# Shaping an antibody interface against a DUF559 protein

The starting design was an antibody Fv that could not be placed with any confidence on its target, a DUF559 domain-containing protein from Pseudomonadota. Every structure and every effect on binding described here was predicted by a computational model, not measured.

Target sequence: MDISTGKARSLRQAMTDAERRLWSILRGRNLGGFKFRRQHPCGSYVLDFACIERMLAVEADGGQHADSEADLRRTKWLESQGWRVMRFWNNDILANTDGVAAVILQELQDRPERT

Starting design: VH: EVQLVESGGGLVQPGGSLRLSCAASGFSLFFGFSNWVRQAPGKGLEWVGEIRLDGGSLTTHYAESVKGRFTISRDDSKNSLYLQMNSLKTEDTAVYYCARSGPFIIYDPNGNPVAVPWGQGTTVTVSS VL: DIVMTQTPLSLSVTPGQPASISCKSSQSLLDDDGDEYLNWVLQKPGQSPQRLIYEASNRDSGVPDRFSGSGSGTDFTLKISRVEAEDVGVYYCMQDYDLLTFGQGTKLEIK

Here is the predicted structure of the unmutated complex.
Amino acid sequence: MDISTGKARSLRQAMTDAERRLWSILRGRNLGGFKFRRQHPCGSYVLDFACIERMLAVEADGGQHADSEADLRRTKWLESQGWRVMRFWNNDILANTDGVAAVILQELQDRPERT
Amino acid sequence: EVQLVESGGGLVQPGGSLRLSCAASGFSLFFGFSNWVRQAPGKGLEWVGEIRLDGGSLTTHYAESVKGRFTISRDDSKNSLYLQMNSLKTEDTAVYYCARSGPFIIYDPNGNPVAVPWGQGTTVTVSS
Amino acid sequence: DIVMTQTPLSLSVTPGQPASISCKSSQSLLDDDGDEYLNWVLQKPGQSPQRLIYEASNRDSGVPDRFSGSGSGTDFTLKISRVEAEDVGVYYCMQDYDLLTFGQGTKLEIK
């Protein structure tokens, strides 16, 4: 077992309420039949929820990610690898779960299948 | 407030047709998997079929006993699930339920998890 | 199709005594994220089915803590620590790993 995989499994055990709510939408192919994985390692980064088939990452944001240079660098690198990263505020996830699900599903449907 | 309500059952002769409806309120049928399940008098629960969104397209699967005779559809604008039953047989006599499957959790406005309850069912009787 | 086998098919229990129901699946219900796709459903006399347990061991809201689910993979158990009169009915295990299939049901009665 590589170290990235072990870290990802450890992090999955400590989900916040918003992350748990997101996972309830994404798990088990619930959202349009697309497979999501939790805490997916990608380079030196870990993606909260990742659909590898469509190269889409979905993440909960508690407000600690102000528009920092590090956040921009992370997103730019992930995009260079073919990923789209969608972030949702925790309050939006908890208050409007169906709306968040609809936006994610639309993005999944709009993206090309990974080749 | 979260509920499923089945309707459209009735008495029909063998070879006849019926269309059942399932209206969802308090949550969207668009996400997750929707199923028809039936229960013959004095018998256990039997899965009839499913409809789900798979890769952007609606797909359906059916129990072998109803394949070719039953068709499941979904109208997202009415948040409703349907079961078209053709070439009905006496063995199709049952209470029909719509049911959700998979780990999808519904939340109320306060953020508390709410299970999607089974509806009351609708009775189909196929008899001469 | 995943076949679900319940034992026993019938139980008669003195109030206050424990009850245990076994469910076996023809293949593992454990996905690669560690989630178990096993549910327990109760149908009380004259009522619609109601889910008690999801993901093998999680009680739905409003389900008394005398109900507990356990097991993993292919072998699952529902326990009622102290049976009450309101617990009578038919208990089904139900998998939603691949399609939706049910055990035969276990009828619980009070002696």
């Amino acid at each position: 077992m590589d170290i990235s995989t072990g870290k990802a499994r450890s992090l999955r055990q400590a989900m916040t309420d918003a992350e748990r709510r997101l996972w309830s939408i994404l798990r088990g192919r619930n959202l349009g039949g697309f497979k999501f994985r939790r805490q997916h390692p990608c380079g030196s980064y870990v993606l909260d929820f990742a659909c590898i088939e469509r190269m889409l990452a979905v993440e909960a944001d508690g407000g600690q990610h102000a528009d920092s240079e590090a956040d921009l660098r992370r997103t730019k690198w992930l995009e260079s690898q073919g990923w789209r990263v969608m972030r949702f505020w925790n309050n939006d996830i908890l208050a409007n779960t169906d709306g968040v699900a609809a936006v994610i599903l639309q993005e999944l449907q709009d993206r090309p299948e990974r080749t | 407030e979260v509920q499923l309500v089945e309707s459209g059952g009735g008495l029909v002769q063998p070879g006849g047709s019926l269309r059942l409806s399932c209206a969802a309120s308090g949550f969207s049928l668009f996400f997750g998997f929707s199923n028809w399940v039936r229960q013959a008098p004095g018998k256990g629960l039997e899965w009839v079929g499913e409809i789900r969104l798979d890769g952007g397209s609606l797909t359906t699967h059916y129990a072998e006993s109803v394949k070719g005779r039953f068709t499941i559809s979904r109208d997202d604008s009415k948040n409703s699930l349907y079961l078209q039953m053709n070439s009905l047989k006496t063995e199709d006599t049952a209470v029909y339920y719509c049911a959700r499957s998979g780990p999808f959790i519904i939340y109320d406005p306060n953020g508390n998890p709410v299970a999607v309850p089974w509806g009351q069912g609708t009775t189909v009787t196929v008899s001469s | 199709d995943i076949v679900m086998t319940q034992t026993p098919l019938s139980l008669s229990v003195t109030p206050g005594q424990p009850a245990s129901i076994s469910c076996k699946s023809s293949q593992s219900l454990l996905d690669d994220d560690g989630d178990e796709y096993l549910n327990w459903v109760l149908q009380k006399p004259g009522q619609s089915p109601q889910r008690l347990i999801y993901e093998a061991s999680n009680r739905d809201s409003g389900v008394p803590d005398r109900f507990s689910g356990s097991g993993s993979g292919t072998d699952f158990t529902l326990k009622i620590s102290r049976v009450e009169a309101e617990d009578v009915g038919v208990y089904y295990c139900m998998q939603d790993y691949d399609l939706l299939t049910f055990g035969q049901g276990t009828k619980l009665e009070i002696k």

Residues are numbered sequentially along each chain, not by an antibody scheme. Binder residues carry the prefix VH or VL, and all others belong to the target. Each round made one mutation in the reference, meaning the best design up to that point, and compared the two.

## The heavy-chain loops and the target helices

Round 1 introduced VH F104P in CDR-H3, and predicted affinity rose. The Fv now took up a defined position, with the proline just grazing target S24. So light a contact hardly explains the gain. Proline restricts the backbone and may have steadied the loop, or the bulky phenylalanine may have been in the way. This variant became the reference.

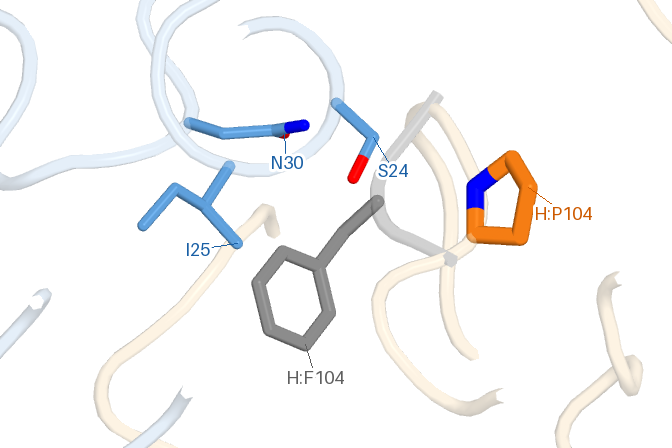
VH F104P is shown with target S24, I25 and N30, with the old side chain in gray, the new one in orange and target residues in blue. Throughout, dashed lines are the polar contacts of just the one model drawn; the discussion ignores those that don't recur across predictions.

In round 2, VH F30M in CDR-H1 left predicted affinity about where it was. The phenylalanine had rested against L105 on a target helix, whereas methionine only brushed it, and the salt bridge from VL D32 to target K35 disappeared. Neither loss showed in the outcome, and the reference kept its phenylalanine.

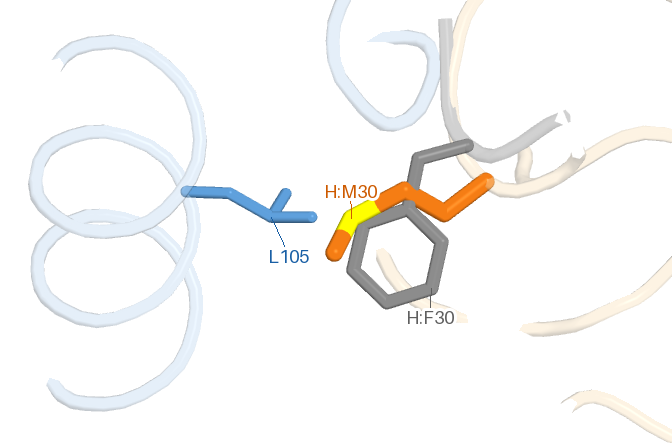
VH F30M is shown beside target L105.

## The light chain and the basic loop

VL E55Q, made in CDR-L2 in round 3, was disfavored by the calculation. The glutamate had lain against target R27 and formed a salt bridge with it, but with glutamine the Fv could no longer be placed reliably. The two side chains are almost the same size, which suggests that the negative charge was what mattered. VL E55 stayed.

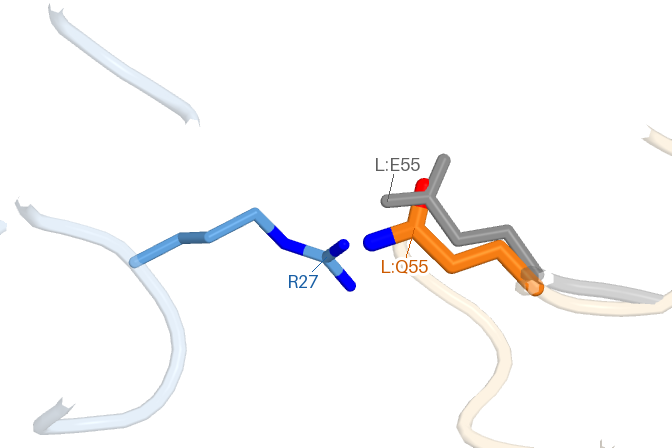
VL E55Q is shown with target R27, the variant laid onto the earlier design's pose.

Round 4 tested VL D33E in CDR-L1, which was predicted to strengthen binding. The aspartate had formed a salt bridge with target K35 and a backbone hydrogen bond to R12. Glutamate gave these up, formed salt bridges with R37 and R38, and lay along R37, while keeping the contact with W23 and the hydrogen bonds with R38. Its extra methylene probably brought the same charge within better reach of the arginines. The mutation was carried forward.

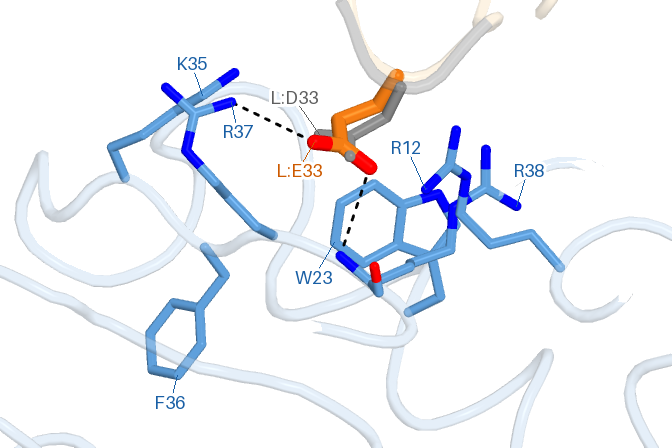
VL D33E is shown among target R12, W23, K35, F36, R37 and R38.

With VL Y37W in round 5, also in CDR-L1, predicted affinity fell. The tyrosine had nestled against target R27 and G28, hydrogen bonding to R27 and to the backbone of G28. Tryptophan preserved the packing but made neither bond. A backbone hydrogen bond appeared between VH G32 and target N30, yet apparently did not make up for the missing hydroxyl. The tyrosine was retained.

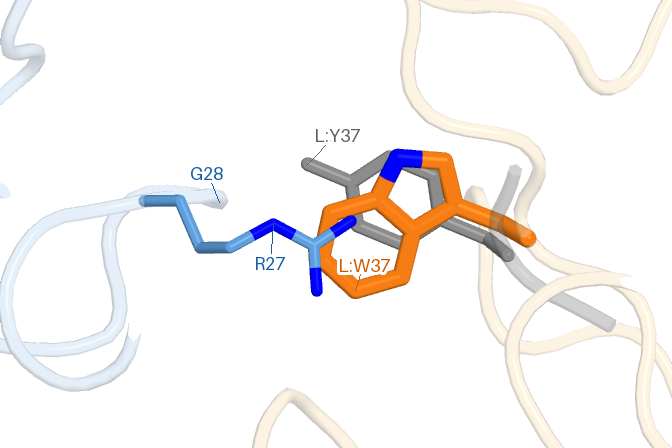
VL Y37W is shown with target R27 and G28.

Round 6 made VL D32Q in the same loop, a mutation predicted to weaken binding. The aspartate's salt bridges with target K35 and R37 gave way to a hydrogen bond with R37. The bridges from VL E33 to R37 and from VL D35 to R38 were lost too, so the acidic residues of this loop may hold one another in register against the basic surface. The reference was unchanged.

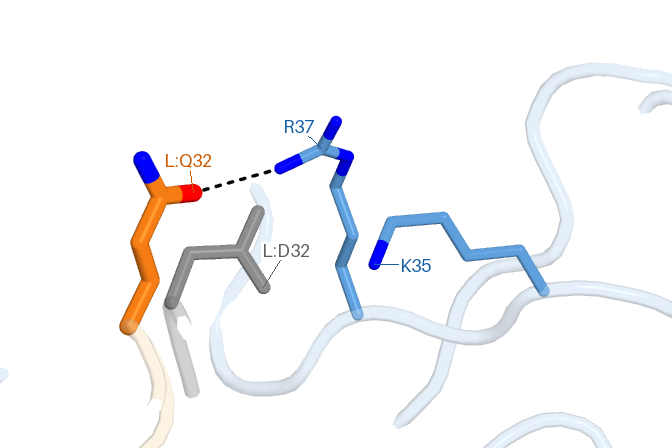
VL D32Q is shown with target K35 and R37.

## CDR-H3, CDR-H2 and the light-chain rim

The calculation was indifferent to VH I105V, made in CDR-H3 in round 7. Isoleucine and valine both sat against I25 on a target helix. Both are branched and hydrophobic, and the extra carbon of isoleucine seemed to add little. With no gain from valine, isoleucine remained.

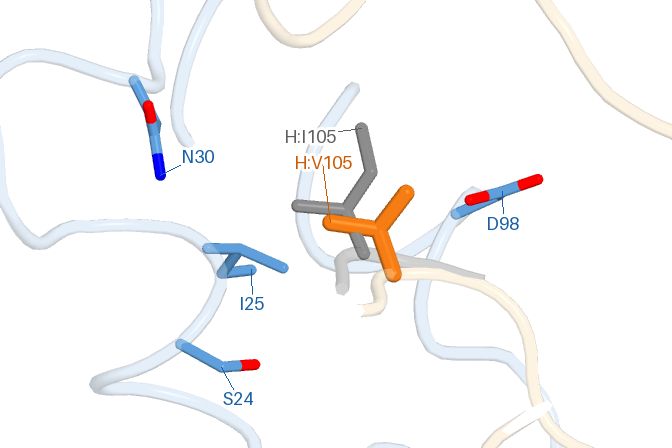
VH I105V is shown with target S24, I25, N30 and D98.

Round 8 placed VH G56K in CDR-H2, and predicted affinity rose sharply. Glycine had only skimmed target G32, while lysine lay against Q109 on a target helix. Nearby, VH L53 came to rest on target L105, and the backbone of VH G55 gained a hydrogen bond to Q109. The lysine formed no salt bridge, so the benefit more likely came from its long side chain and a better seating of the whole loop. This became the new reference.

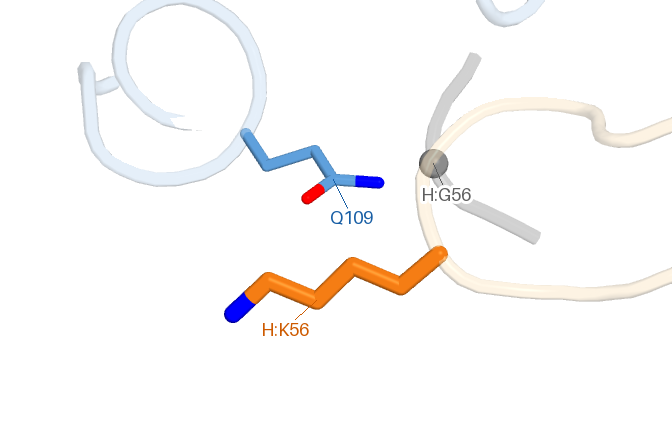
VH G56K is shown beside target Q109.

In round 9, VL S57L in CDR-L2 made no appreciable difference to predicted binding. Neither serine nor leucine kept up a contact with the target, so the added hydrophobic surface presumably had nothing to cover. The mutation was not kept.

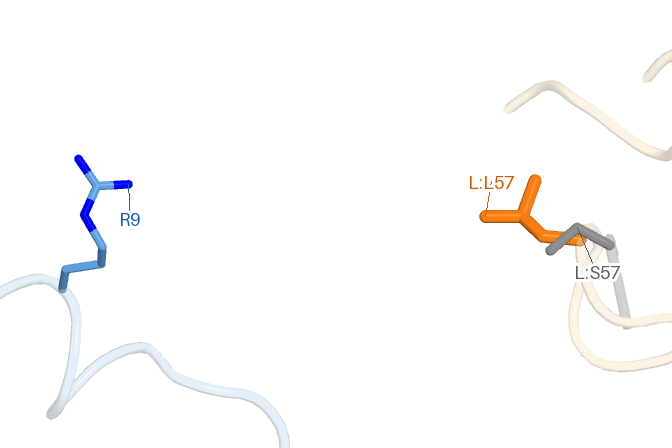
VL S57L is shown with target R9.

Predicted affinity also held level in round 10, with VH G55Y in CDR-H2. Tyrosine kept the glycine's backbone hydrogen bonds to target G32 and Q109, and added packing against F34 and Q109. The contacts do not explain why this brought no gain, though the position may contribute mainly through its backbone. Glycine stayed in the reference.

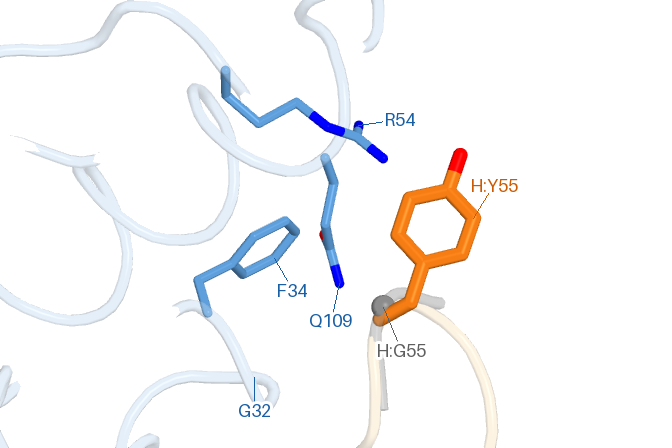
VH G55Y is shown with target G32, F34, R54 and Q109.

## CDR-L1 and neighboring CDR-L2

VL Y37V, the mutation of round 11, was strongly disfavored by the calculation. Where tyrosine had packed and hydrogen bonded at target R27 and G28, valine made no lasting contact. The losses spread: VH P103 and VH P104 gave up their respective packing and backbone hydrogen bond with target S24, and VL E33 no longer lay against R37. Taken with the milder setback from tryptophan, this suggests that both the ring and its hydroxyl contributed. Valine was discarded.

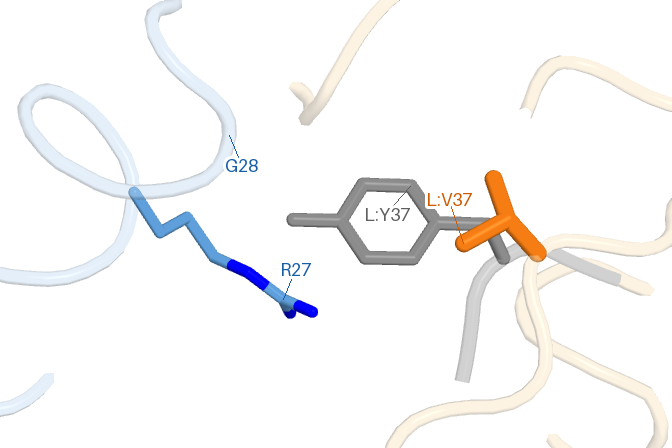
VL Y37V is shown with target R27 and G28.

Round 12 tried VL A56S in CDR-L2, with essentially no change in predicted affinity. Neither residue engaged the target consistently. VL Y37 lost its hydrogen bond to the backbone of target G28, which hints that this bond alone could be spared. The reference kept its alanine.

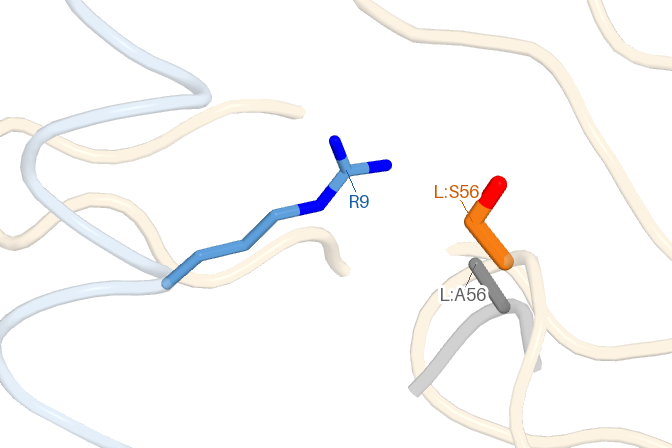
VL A56S is shown with target R9.

In round 13, VL D35L in CDR-L1 was predicted to weaken binding. The aspartate had formed salt bridges with target R12, R27 and R38 and a hydrogen bond with W23, and leucine retained only its packing against R27. On the heavy chain, VH F31 lost its packing against target A102 and L105, as did VH P103 against S24. A site ringed by arginines probably suits a carboxylate better than a hydrocarbon of similar shape. VL D35 was retained.

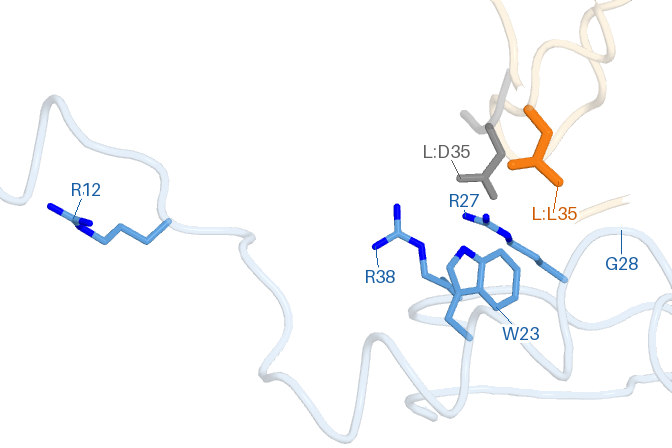
VL D35L is shown among target R12, W23, R27, G28 and R38.

## The target's R21 helix and the loop that follows

Round 14 made VH Y107P in CDR-H3, and the calculation favored it. Tyrosine had leaned on target R21 and hydrogen bonded to S24, whereas proline made only glancing contact with R21, L94, A95 and T97. Around it, VH I105 moved its packing from target I25 to S24, and VH P113 settled against R21. The backbone hydrogen bond from VH P104 to S24 was lost, as was the packing of VL D35 against R27. This mixed exchange does not clearly explain the gain, which may have come from a stiffer or better-shaped loop. The proline joined the reference.

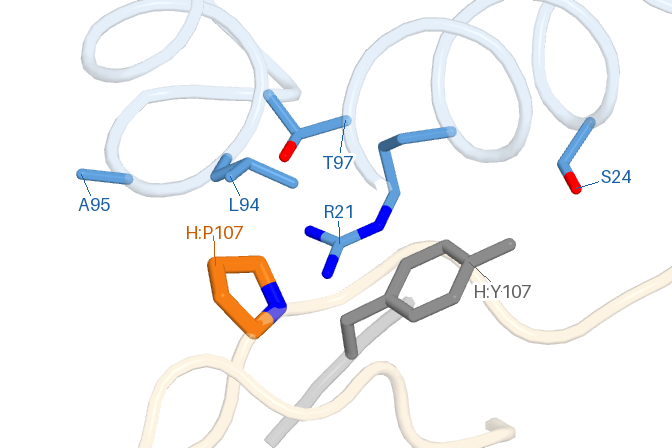
VH Y107P is shown with target R21, S24, L94, A95 and T97.

Round 15 made VL Y37D, and predicted affinity fell steeply. Aspartate kept none of the tyrosine's contacts with target R27 and G28, and the Fv shifted on the target. VH L53 lost its packing against L105, VH P103 its packing against S24, and VH G111 its backbone hydrogen bond to R21. New contacts linked VH I105 to N30, VH P107 to R21 and VL D32 to R29, but did not compensate. Even beside an arginine, a short acid apparently could not replace the reach and flat surface of a ring. The reference stood.

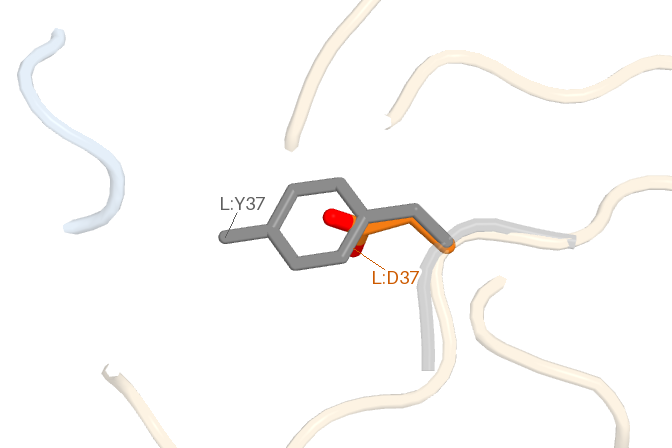
VL Y37D is shown with the old binder laid onto the new pose and no target residue close enough to be drawn.

## The whole interface

The best design of the series combined VH G56K, VH F104P, VH Y107P and VL D33E. Its predicted affinity was far above that of the start, and its interface was modelled with confidence.

Final design: VH: EVQLVESGGGLVQPGGSLRLSCAASGFSLFFGFSNWVRQAPGKGLEWVGEIRLDGKSLTTHYAESVKGRFTISRDDSKNSLYLQMNSLKTEDTAVYYCARSGPPIIPDPNGNPVAVPWGQGTTVTVSS VL: DIVMTQTPLSLSVTPGQPASISCKSSQSLLDDEGDEYLNWVLQKPGQSPQRLIYEASNRDSGVPDRFSGSGSGTDFTLKISRVEAEDVGVYYCMQDYDLLTFGQGTKLEIK

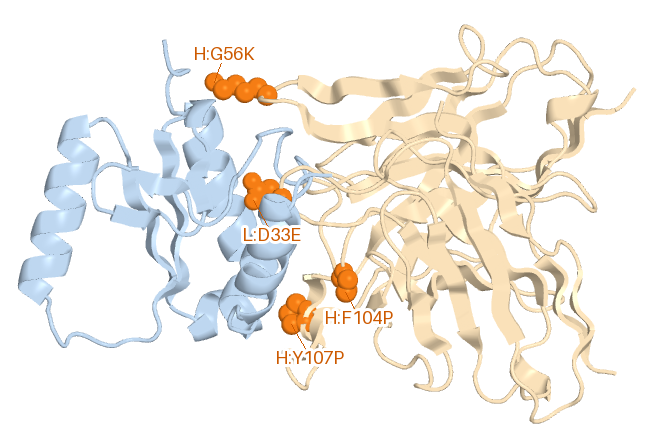
The final complex is shown with the target in pale blue, the binder in pale orange and the side chains that differ from the start as orange spheres.

On the light chain, the predictions favored acidic side chains facing the target's basic residues: VL D32 at K35 and R37, VL D35 at R38, and VL E55 at R27. Each neutral replacement tried at these positions lowered predicted affinity. At VL 33, glutamate was preferred to aspartate, although in the final model it contributed packing and hydrogen bonds rather than its earlier salt bridges. VL E36 paired with target R9 but was never varied. VL 37 called for tyrosine, with a ring to cover R27 and G28 and a hydroxyl to bond with them. Tryptophan was disfavored there, and valine and aspartate far more so.

On the heavy chain, the predictions favored packing and, probably, well-defined loop shapes. VH F30, VH F31 and VH L53 covered the hydrophobic patch of target L31, A101 and L105, while backbone hydrogen bonds tied CDR-H1 and CDR-H2 to target N30, G32 and G33. Lysine at VH 56, reaching Q109, was much preferred to glycine. Prolines were preferred to aromatic residues at VH 104 and 107, with their neighbors making the main contacts along target R21, S24 and R27.

Little came of hydrophobic swaps at VH 30 and 105, a ring at VH 55, or changes at VL 56 and 57, which lay out of steady contact. Overall, the predictions favored a binder that seats its heavy-chain loops against the helices and avoids giving up either the light chain's charge pairs or its tyrosine at the basic loop.